# Designing against a mixed greasy and charged face on an Aspergillus superoxide dismutase

## The site and the starting binder

This site asks one small protein to satisfy two kinds of chemistry. One part is greasy: the target's Leu188, Ala189 and Ala192 lie on a short helix, with Leu200 in the loop beyond. The other part is a strand surface where Tyr41, Phe59 and Trp74 sit among polar groups and the positively charged Arg53. Lys191 adds another positive charge on the helix.

The target is superoxide dismutase from Aspergillus, an enzyme that disposes of superoxide radicals. The binder is a three-helix miniprotein of 77 residues. All structures here were modelled, and every verdict on binding is a prediction drawn from those models, not a measurement.

Target sequence: MLFKSTFLATATALCLSATATAQGASTNAPVVTDNDDVLYYAQLQPKDNTTVRGSVTIFPKPDSVGVLVSAQFWGIPDNDQQLVYHIHQKPVPQDGNCYSTGAHLDPYGRGDATPCDINAPQTCQVGDLSGKHGPIWAPDNEVFSTTYTDWFLSNVEGEPAFFGNLSLVVHAADNSRLACGNFVQLNLALKACLNLESTLC

Starting binder: MTPEEQIKEFILILEKKNEDESKETLEEVNKELVSVLKQTYDAIFDAEDNVDELSEQIEIDIVMMHLARRAIAKLQQ

In silico complex, binder last:
Amino acid sequence: MLFKSTFLATATALCLSATATAQGASTNAPVVTDNDDVLYYAQLQPKDNTTVRGSVTIFPKPDSVGVLVSAQFWGIPDNDQQLVYHIHQKPVPQDGNCYSTGAHLDPYGRGDATPCDINAPQTCQVGDLSGKHGPIWAPDNEVFSTTYTDWFLSNVEGEPAFFGNLSLVVHAADNSRLACGNFVQLNLALKACLNLESTLC
Amino acid sequence: MTPEEQIKEFILILEKKNEDESKETLEEVNKELVSVLKQTYDAIFDAEDNVDELSEQIEIDIVMMHLARRAIAKLQQ
Repeated sequence: MLFKSTFLATATALCLSATATAQGASTNAPVVTDNDDVLYYAQLQPKDNTTVRGSVTIFPKPDSVGVLVSAQFWGIPDNDQQLVYHIHQKPVPQDGNCYSTGAHLDPYGRGDATPCDINAPQTCQVGDLSGKHGPIWAPDNEVFSTTYTDWFLSNVEGEPAFFGNLSLVVHAADNSRLACGNFVQLNLALKACLNLESTLC
Repeated sequence: MTPEEQIKEFILILEKKNEDESKETLEEVNKELVSVLKQTYDAIFDAEDNVDELSEQIEIDIVMMHLARRAIAKLQQ
């Protein structure tokens, strides 16, 4: 009599536990190999309630594989906390509200239940730039400046990992949104390189 | 000079540096461009009447940073 009730409860709990663990599965982000020769830039809009300023520039690579990212941030609060930054799935609206930018760019359904593993960036949210490449840290009121390759961002409109009509958002350690700005395409490099034979083009 | 002419001139300067200069020199150029970008960005906050001119300068500075980083990458090959 006692063991029959225990077996039924145990079997039900194990089935529920198995289905719960299956919810964590996601698809790896593919390496992007068909990026265009286009330049994007996002500048954080001025905000009265923070000193944080900065920009992210996303450069094309000559081989079209991934992108080169250059990030600069300054005005970082001197409170011994790191800041993080992401690409969000919606642009900043005209009123500048960073909370209207939705969630992180996450076309492959990774979610945010666990931290990004920097050693397995293909398993992170595509938009999780600080998770894949490191947080903002500038303890001496210096400019934080970093450059890295991201293999998973697309600058081709219509692609799942396209960021070009989306937003950059900087977060405090408590996940509050300090500052944000929209990506815009820059055409000046393409124009300057027209009819110019240079390996830098 | 137009923005395009400024960028073309900068390309020619970088190509000469790539032939004659070290990676360390090009990295110093890039650090200076980041500093200028920050100064220009901060000036937009302070100088409400010059936003269009300062925004154009930001675009020029970003493209110059791009080209300097490409020149550095070439030296690492």

In the starting model, binder helix 1 lay along the target's Leu188, Ala192 and Leu200, helix 2 covered Arg53 and Trp74, and helix 3 ran between the strands and the target's helix. Each variant below was built on the reference, meaning the best design so far, and replaced it only if predicted to bind better.

## Helix 3 beside Phe59 and Leu200

The first variant, p.His66Phe/p.Leu67Phe, was predicted to be favorable for binding, and it became the new reference. Both residues sit on binder helix 3. His66 had packed against the target's Phe59 and Pro60; Phe66 kept those contacts and added Leu39 and Ala189. Leu67 had touched only Leu200, whereas Phe67 also reached Ala189 and Cys193. Larger, nonpolar aromatic rings probably suited this greasy surface, though the pair doesn't show which one mattered more.

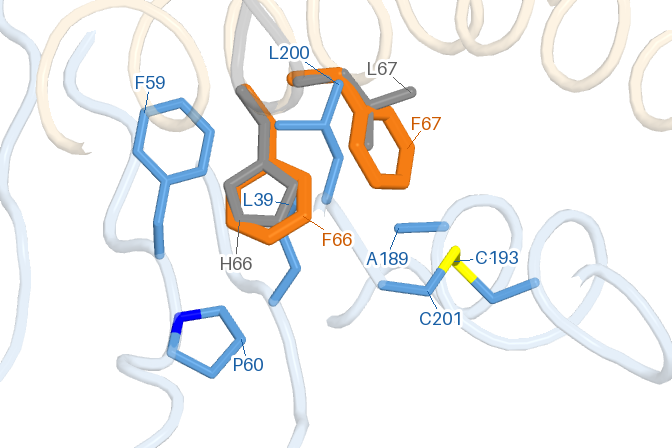
Close-up of p.His66Phe/p.Leu67Phe, with the old side chains in gray, the new ones in orange and target residues including Leu39, Phe59, Ala189 and Leu200 in blue. Throughout, dashed lines are the polar contacts of just the one model drawn; the description keeps to bonds found in a majority of the models.

## Helices 1 and 2 around Lys191, Arg53 and Trp74

In our computational screen, p.Glu4Tyr/p.Asp42Gly was predicted to weaken binding greatly. On helix 1, Glu4 had packed against the target's Lys191; on helix 2, Asp42 had formed a salt bridge with Arg53 and a hydrogen bond to Trp74. The model found no reliable placement for the variant, so its new contacts are unknown. Both mutations removed a negative charge facing a positive one, a likely cost, but their effects can't be separated here.

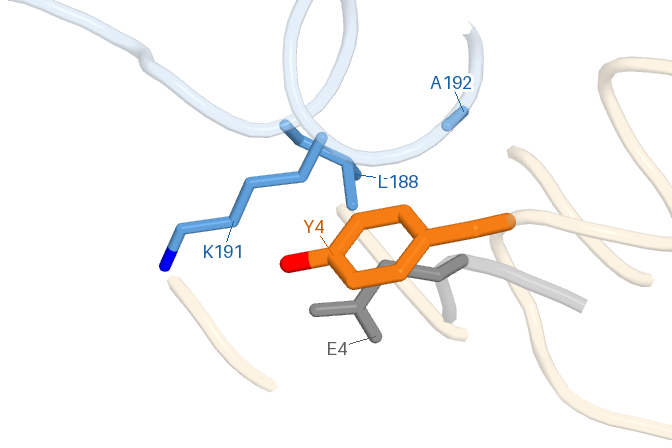
Close-up of p.Glu4Tyr laid onto the earlier design's pose, with target residues Leu188, Lys191 and Ala192.

Once the p.Phe45Trp/p.Val63Asn variant was considered, binding was expected to decrease relative to the reference. Trp45, on helix 2, kept Phe45's contacts with the target's Pro46 and Arg53. Asn63, on helix 3, still packed against Leu188 and Ala189 and even gained a hydrogen bond to the backbone of Ala189. The contacts therefore don't explain the drop. Placing a polar side chain in greasy surroundings may have contributed.

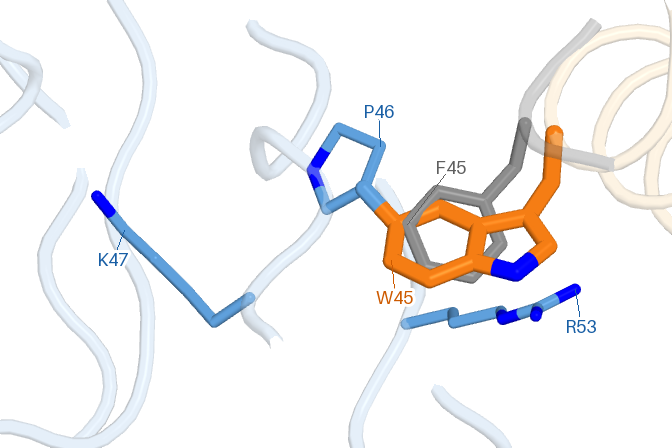
Close-up of p.Phe45Trp, with target residues Pro46, Lys47 and Arg53.

The double mutation p.Leu37Ile/p.Ile60Leu was predicted to be neutral for binding, so the reference stayed. Leu37 on helix 2 had only grazed the target's Ser55 and Gln72, and Ile37 made no steady contact. On helix 3, residue 60 brushed Leu188 both before and after. Swapping similar greasy side chains at the margin probably had little to disturb.

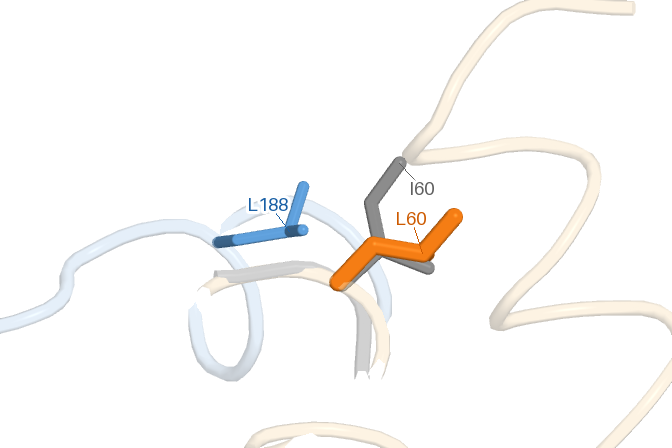
Close-up of p.Ile60Leu, with target residue Leu188.

In our computational screen, p.Tyr41Trp was predicted to leave binding unchanged, and Tyr41 was retained. This helix 2 residue had packed against the target's Gln43, Arg53 and Trp74 and made a hydrogen bond to the backbone of Leu44. Trp41 lost that hydrogen bond but kept all the packing, while the binder's Arg69 gained contact with Leu68. A broad aromatic ring seems to have been enough here.

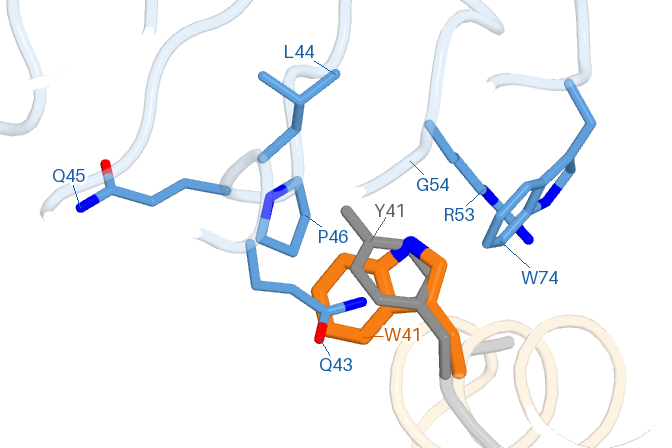
Close-up of p.Tyr41Trp, with target residues including Gln43, Leu44, Arg53 and Trp74.

With p.Glu15Lys/p.Phe45His in place, binding was expected to decrease relative to the reference. Glu15, on helix 1, had formed hydrogen bonds with the target's Ser198 and Thr199; Lys15 made no steady contact. On helix 2, His45 kept Pro46 but lost Arg53. The binder's Asp46 also lost its salt bridge with Arg53, while Met65 picked up Phe59. The overall loss of polar contacts fits the prediction, but neither mutation can be singled out.

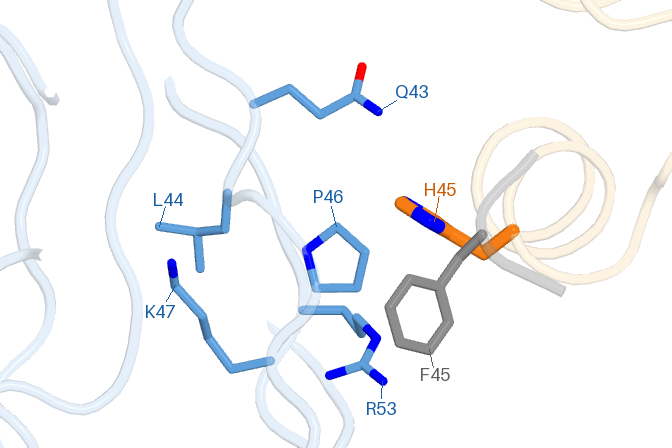
Close-up of p.Phe45His, with target residues including Gln43, Pro46 and Arg53.

The single mutation p.Glu4Arg was predicted to be strongly unfavorable for binding. It replaced the helix 1 glutamate that had packed against the target's Lys191, and no trustworthy pose emerged. Here the mutation stood alone, so the result belongs to position 4. Arginine would put a positive charge near another one, and repulsion is a reasonable explanation.

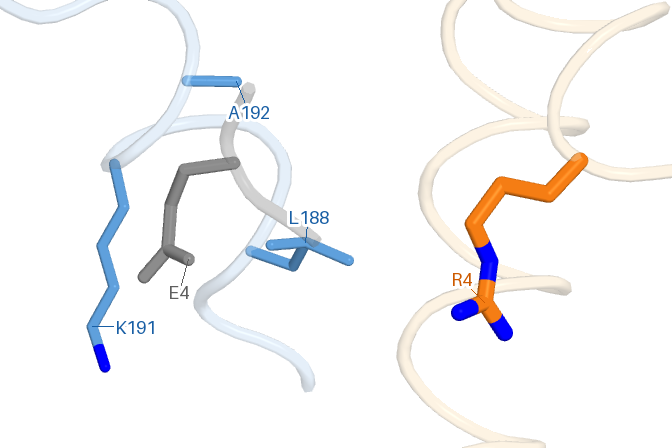
Close-up of p.Glu4Arg laid onto the earlier design's pose, with target residues Leu188, Lys191 and Ala192.

In our computational screen, p.Val34Tyr/p.Asp42Ile was predicted to weaken binding greatly. Both positions are on helix 2: Val34 had packed against the target's Gln72, and Asp42 had paired with Arg53 and Trp74. The variant couldn't be placed with confidence. Isoleucine can't form a salt bridge, which probably hurt, although the bulkier Tyr34 may have shared the blame.

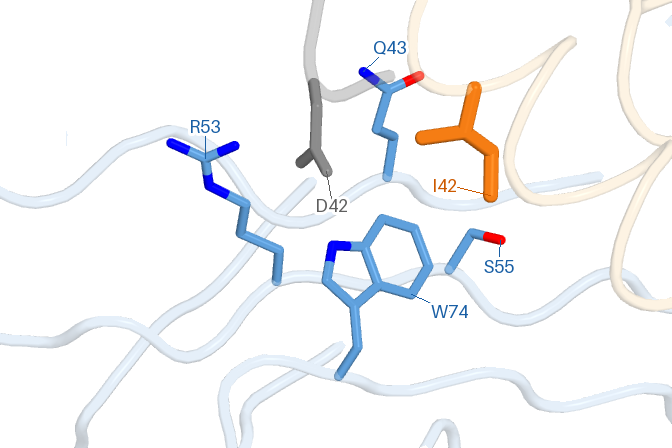
Close-up of p.Asp42Ile laid onto the earlier design's pose, with target residues Gln43, Arg53, Ser55 and Trp74.

## Helix 3 from Tyr41 to Leu200, and its neighbors

Once the p.Val63Phe/p.Phe66Leu variant was considered, binding was expected to decrease sharply relative to the reference. On helix 3, Val63 had packed against the target's Leu188 and Ala189, and Phe66 had covered Leu39, Phe59, Pro60 and Ala189. The model offered no dependable arrangement for the replacements. Extra bulk at 63 and a lost ring at 66 are both plausible causes.

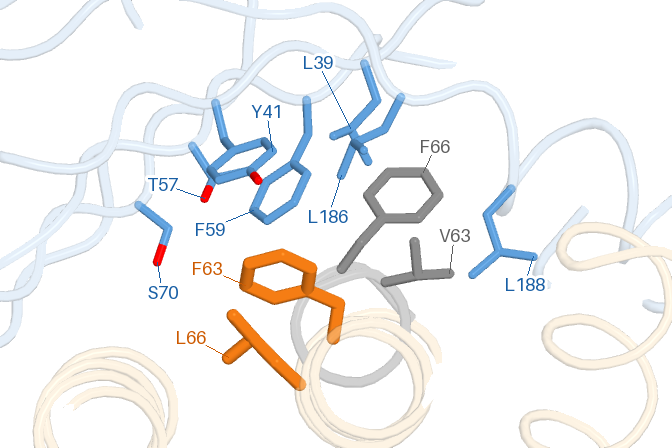
Close-up of p.Val63Phe/p.Phe66Leu laid onto the earlier design's pose, with target residues including Leu39, Phe59, Leu186 and Leu188.

The pair p.Ile62Met/p.Phe67Leu was predicted to be unfavorable for binding. Ile62, on helix 3, had packed against the target's Tyr41, Thr57 and Leu186, but Met62 kept only Tyr41. Leu67 merely skimmed Leu200, without Phe67's contacts to Ala189 and Cys193. The binder's Glu15 also lost its hydrogen bonds to Thr199. Reduced greasy contact probably mattered, with the shares unresolved.

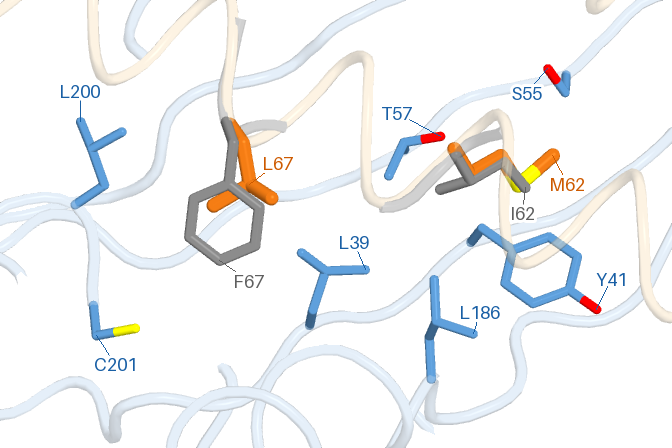
Close-up of p.Ile62Met/p.Phe67Leu, with target residues including Tyr41, Thr57, Leu186 and Leu200.

In our computational screen, p.Ile7Glu/p.Ile62Met was predicted to weaken binding greatly. Ile7, on helix 1, had packed against the target's Leu188 and Ala192, and Ile62 was again the residue beside Tyr41, Thr57 and Leu186. No believable pose was recovered. A charged glutamate in a greasy contact was probably costly, but Met62 was present too.

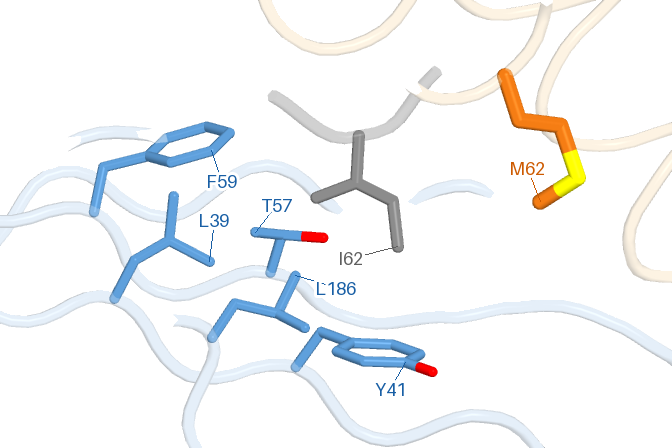
Close-up of p.Ile62Met laid onto the earlier design's pose, with target residues including Tyr41, Thr57, Phe59 and Leu186.

With p.Asp42Arg as the only mutation, binding was expected to fall far below the reference. Asp42 had held the target's Arg53 through a salt bridge and Trp74 through a hydrogen bond. The model couldn't settle the variant on the site. Reversing the charge would set arginine against arginine, a likely reason for the failure.

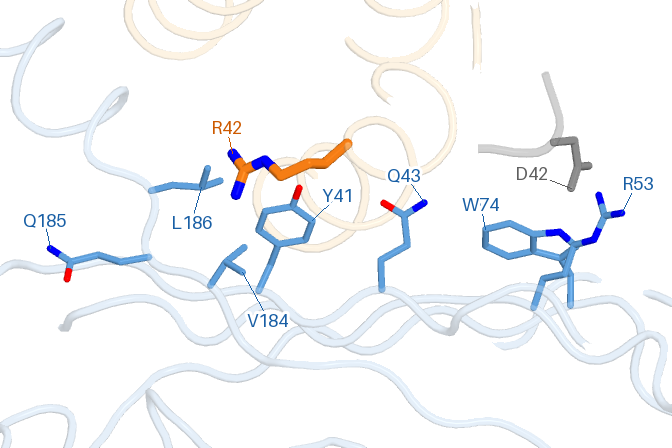
Close-up of p.Asp42Arg laid onto the earlier design's pose, with target residues including Tyr41, Gln43, Arg53 and Trp74.

The variant p.Glu21Gly/p.Phe66Ser was predicted to be strongly unfavorable for binding. Glu21, in a binder loop, had made no steady contact with the target, while Phe66 packed against Leu39, Phe59, Pro60 and Ala189. No reliable pose was found. Serine is small and polar, so it probably couldn't replace the ring, though a contribution from Gly21 can't be excluded.

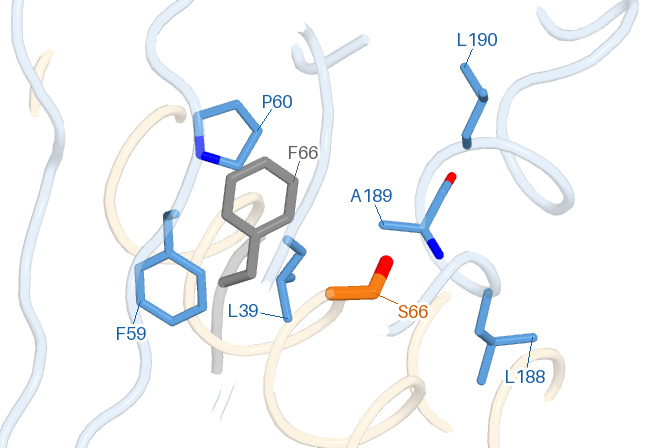
Close-up of p.Phe66Ser laid onto the earlier design's pose, with target residues including Leu39, Phe59, Pro60 and Ala189.

In our computational screen, p.Phe66Lys was predicted to weaken binding greatly. This time position 66 changed alone, exchanging the ring beside the target's Leu39, Phe59, Pro60 and Ala189 for a charged chain. Again, the model gave no secure placement. A positive charge was probably a poor match for these mostly greasy neighbors.

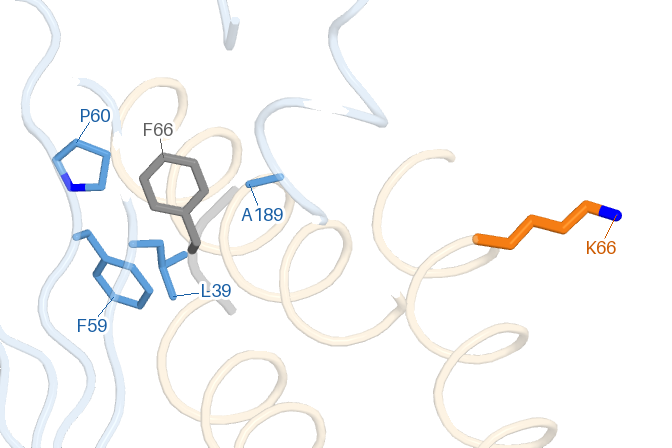
Close-up of p.Phe66Lys laid onto the earlier design's pose, with target residues Leu39, Phe59, Pro60 and Ala189.

Once the p.Lys74His variant was considered, binding was expected to decrease relative to the reference. Lys74, near the end of helix 3, had packed against the target's Thr199 and Leu200; His74 only grazed them. Elsewhere, the binder's Asp46 lost its salt bridge with Arg53. The shorter side chain probably covered the loop less well.

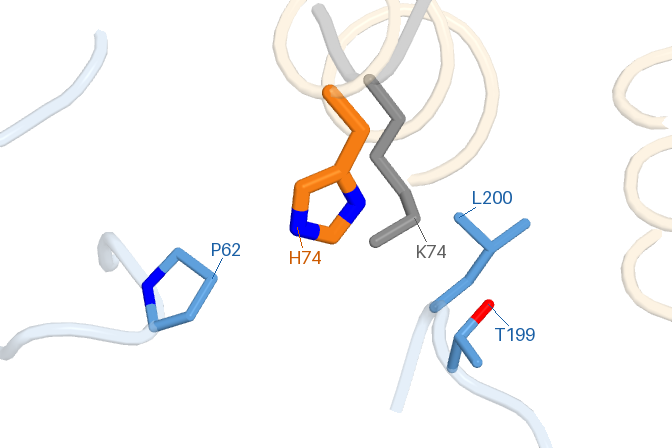
Close-up of p.Lys74His, with target residues Pro62, Thr199 and Leu200.

The pair p.Ile60Leu/p.Phe67Gln was predicted to be strongly unfavorable for binding. Residue 60 had only brushed the target's Leu188, whereas Phe67 packed against Ala189, Cys193 and Leu200. No convincing pose was obtained. Because p.Ile60Leu had been part of a neutral pair, suspicion falls on the polar glutamine at 67, but this variant doesn't prove it.

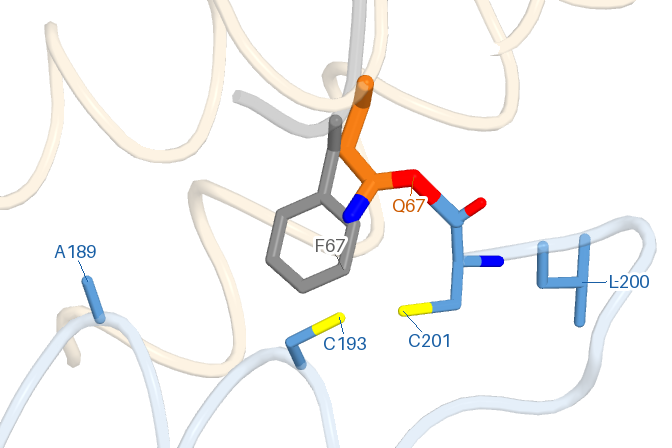
Close-up of p.Phe67Gln, with target residues Ala189, Cys193, Leu200 and Cys201.

In our computational screen, p.Glu15Leu/p.Arg70Ile was predicted to leave binding unchanged. Glu15 lost its hydrogen bonds to the target's Ser198 and Thr199, but Leu15 packed against Leu200. On helix 3, Ile70 kept contact with Leu200 while giving up Arg70's hydrogen bond to that residue's backbone. Greasy contact may have offset the lost polar ones. The reference was kept.

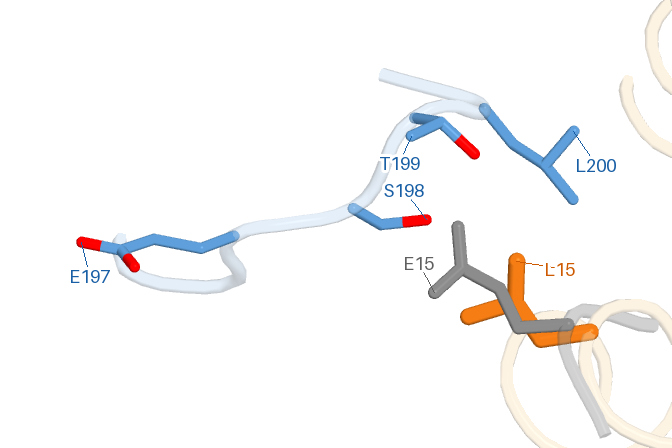
Close-up of p.Glu15Leu, with target residues Glu197, Ser198, Thr199 and Leu200.

## Helix 1 beside Ala192

With p.Lys8Gln in place, binding was expected to increase greatly relative to the reference, and this variant took over that role. Lys8, on helix 1, had packed against the target's Ala192 and Leu196. Gln8 kept both contacts and added a hydrogen bond to the backbone of Ala192. Elsewhere, Asp42 now packed against Trp74 and the backbone of Val51 bonded to Gln45, while Glu15 lost one hydrogen bond to Thr199 and Tyr41 lost its packing on Gln43. An uncharged polar side chain probably suited this spot better than lysine.

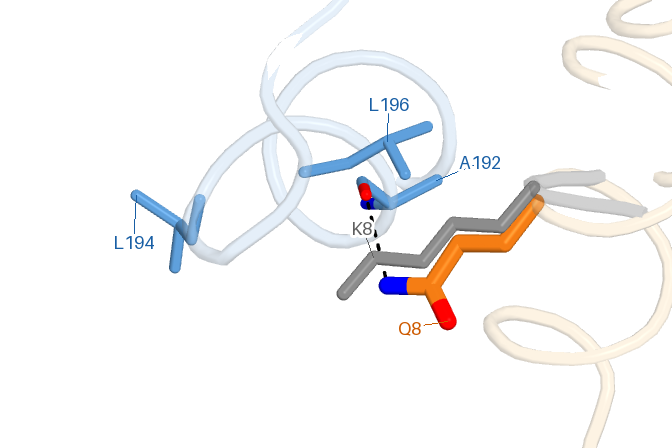
Close-up of p.Lys8Gln, with target residues Ala192, Leu194 and Leu196.

That variant was the best design overall. It carries p.Lys8Gln, p.His66Phe and p.Leu67Phe, and was predicted to bind far better than the starting binder.

Final binder: MTPEEQIQEFILILEKKNEDESKETLEEVNKELVSVLKQTYDAIFDAEDNVDELSEQIEIDIVMMFFARRAIAKLQQ

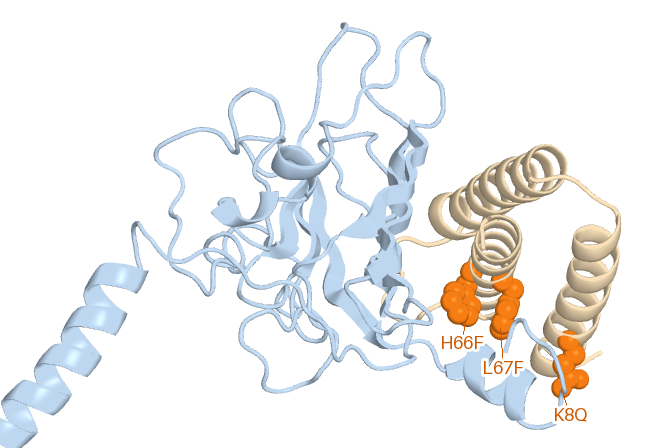
The whole final complex, with the target in pale blue, the binder in pale orange and the side chains that differ from the start shown as orange spheres.

## What this target wants from a binder

The predictions favor a greasy helix 3 against the target's Phe59, Ala189 and Leu200. Phenylalanine at 66 is the clearest case: lysine alone was predicted to be ruinous, and leucine and serine fared as badly in pairs. Phenylalanine also looks best at 67, though every change there came with another. Isoleucine at 62 and valine at 63 are sensible to keep, with the same caveat.

Negative charge is favored where the binder meets the target's positive groups: aspartate at 42 for Arg53 and glutamate at 4 near Lys191. Arginine alone at either position was predicted to be severely harmful. At 8, glutamine was strongly preferred to lysine, pairing greasy contact with a hydrogen bond to the backbone of Ala192. An aromatic residue serves at 41, where tyrosine and tryptophan came out level, and lysine was preferred to histidine at 74.

Some positions look more forgiving. Leucine at 15 was tolerated alongside isoleucine at 70, and small greasy swaps at 37 and 60 made no predicted difference together. The main things to avoid are positive charge facing Arg53 or Lys191, and polar or charged replacements for the rings on helix 3.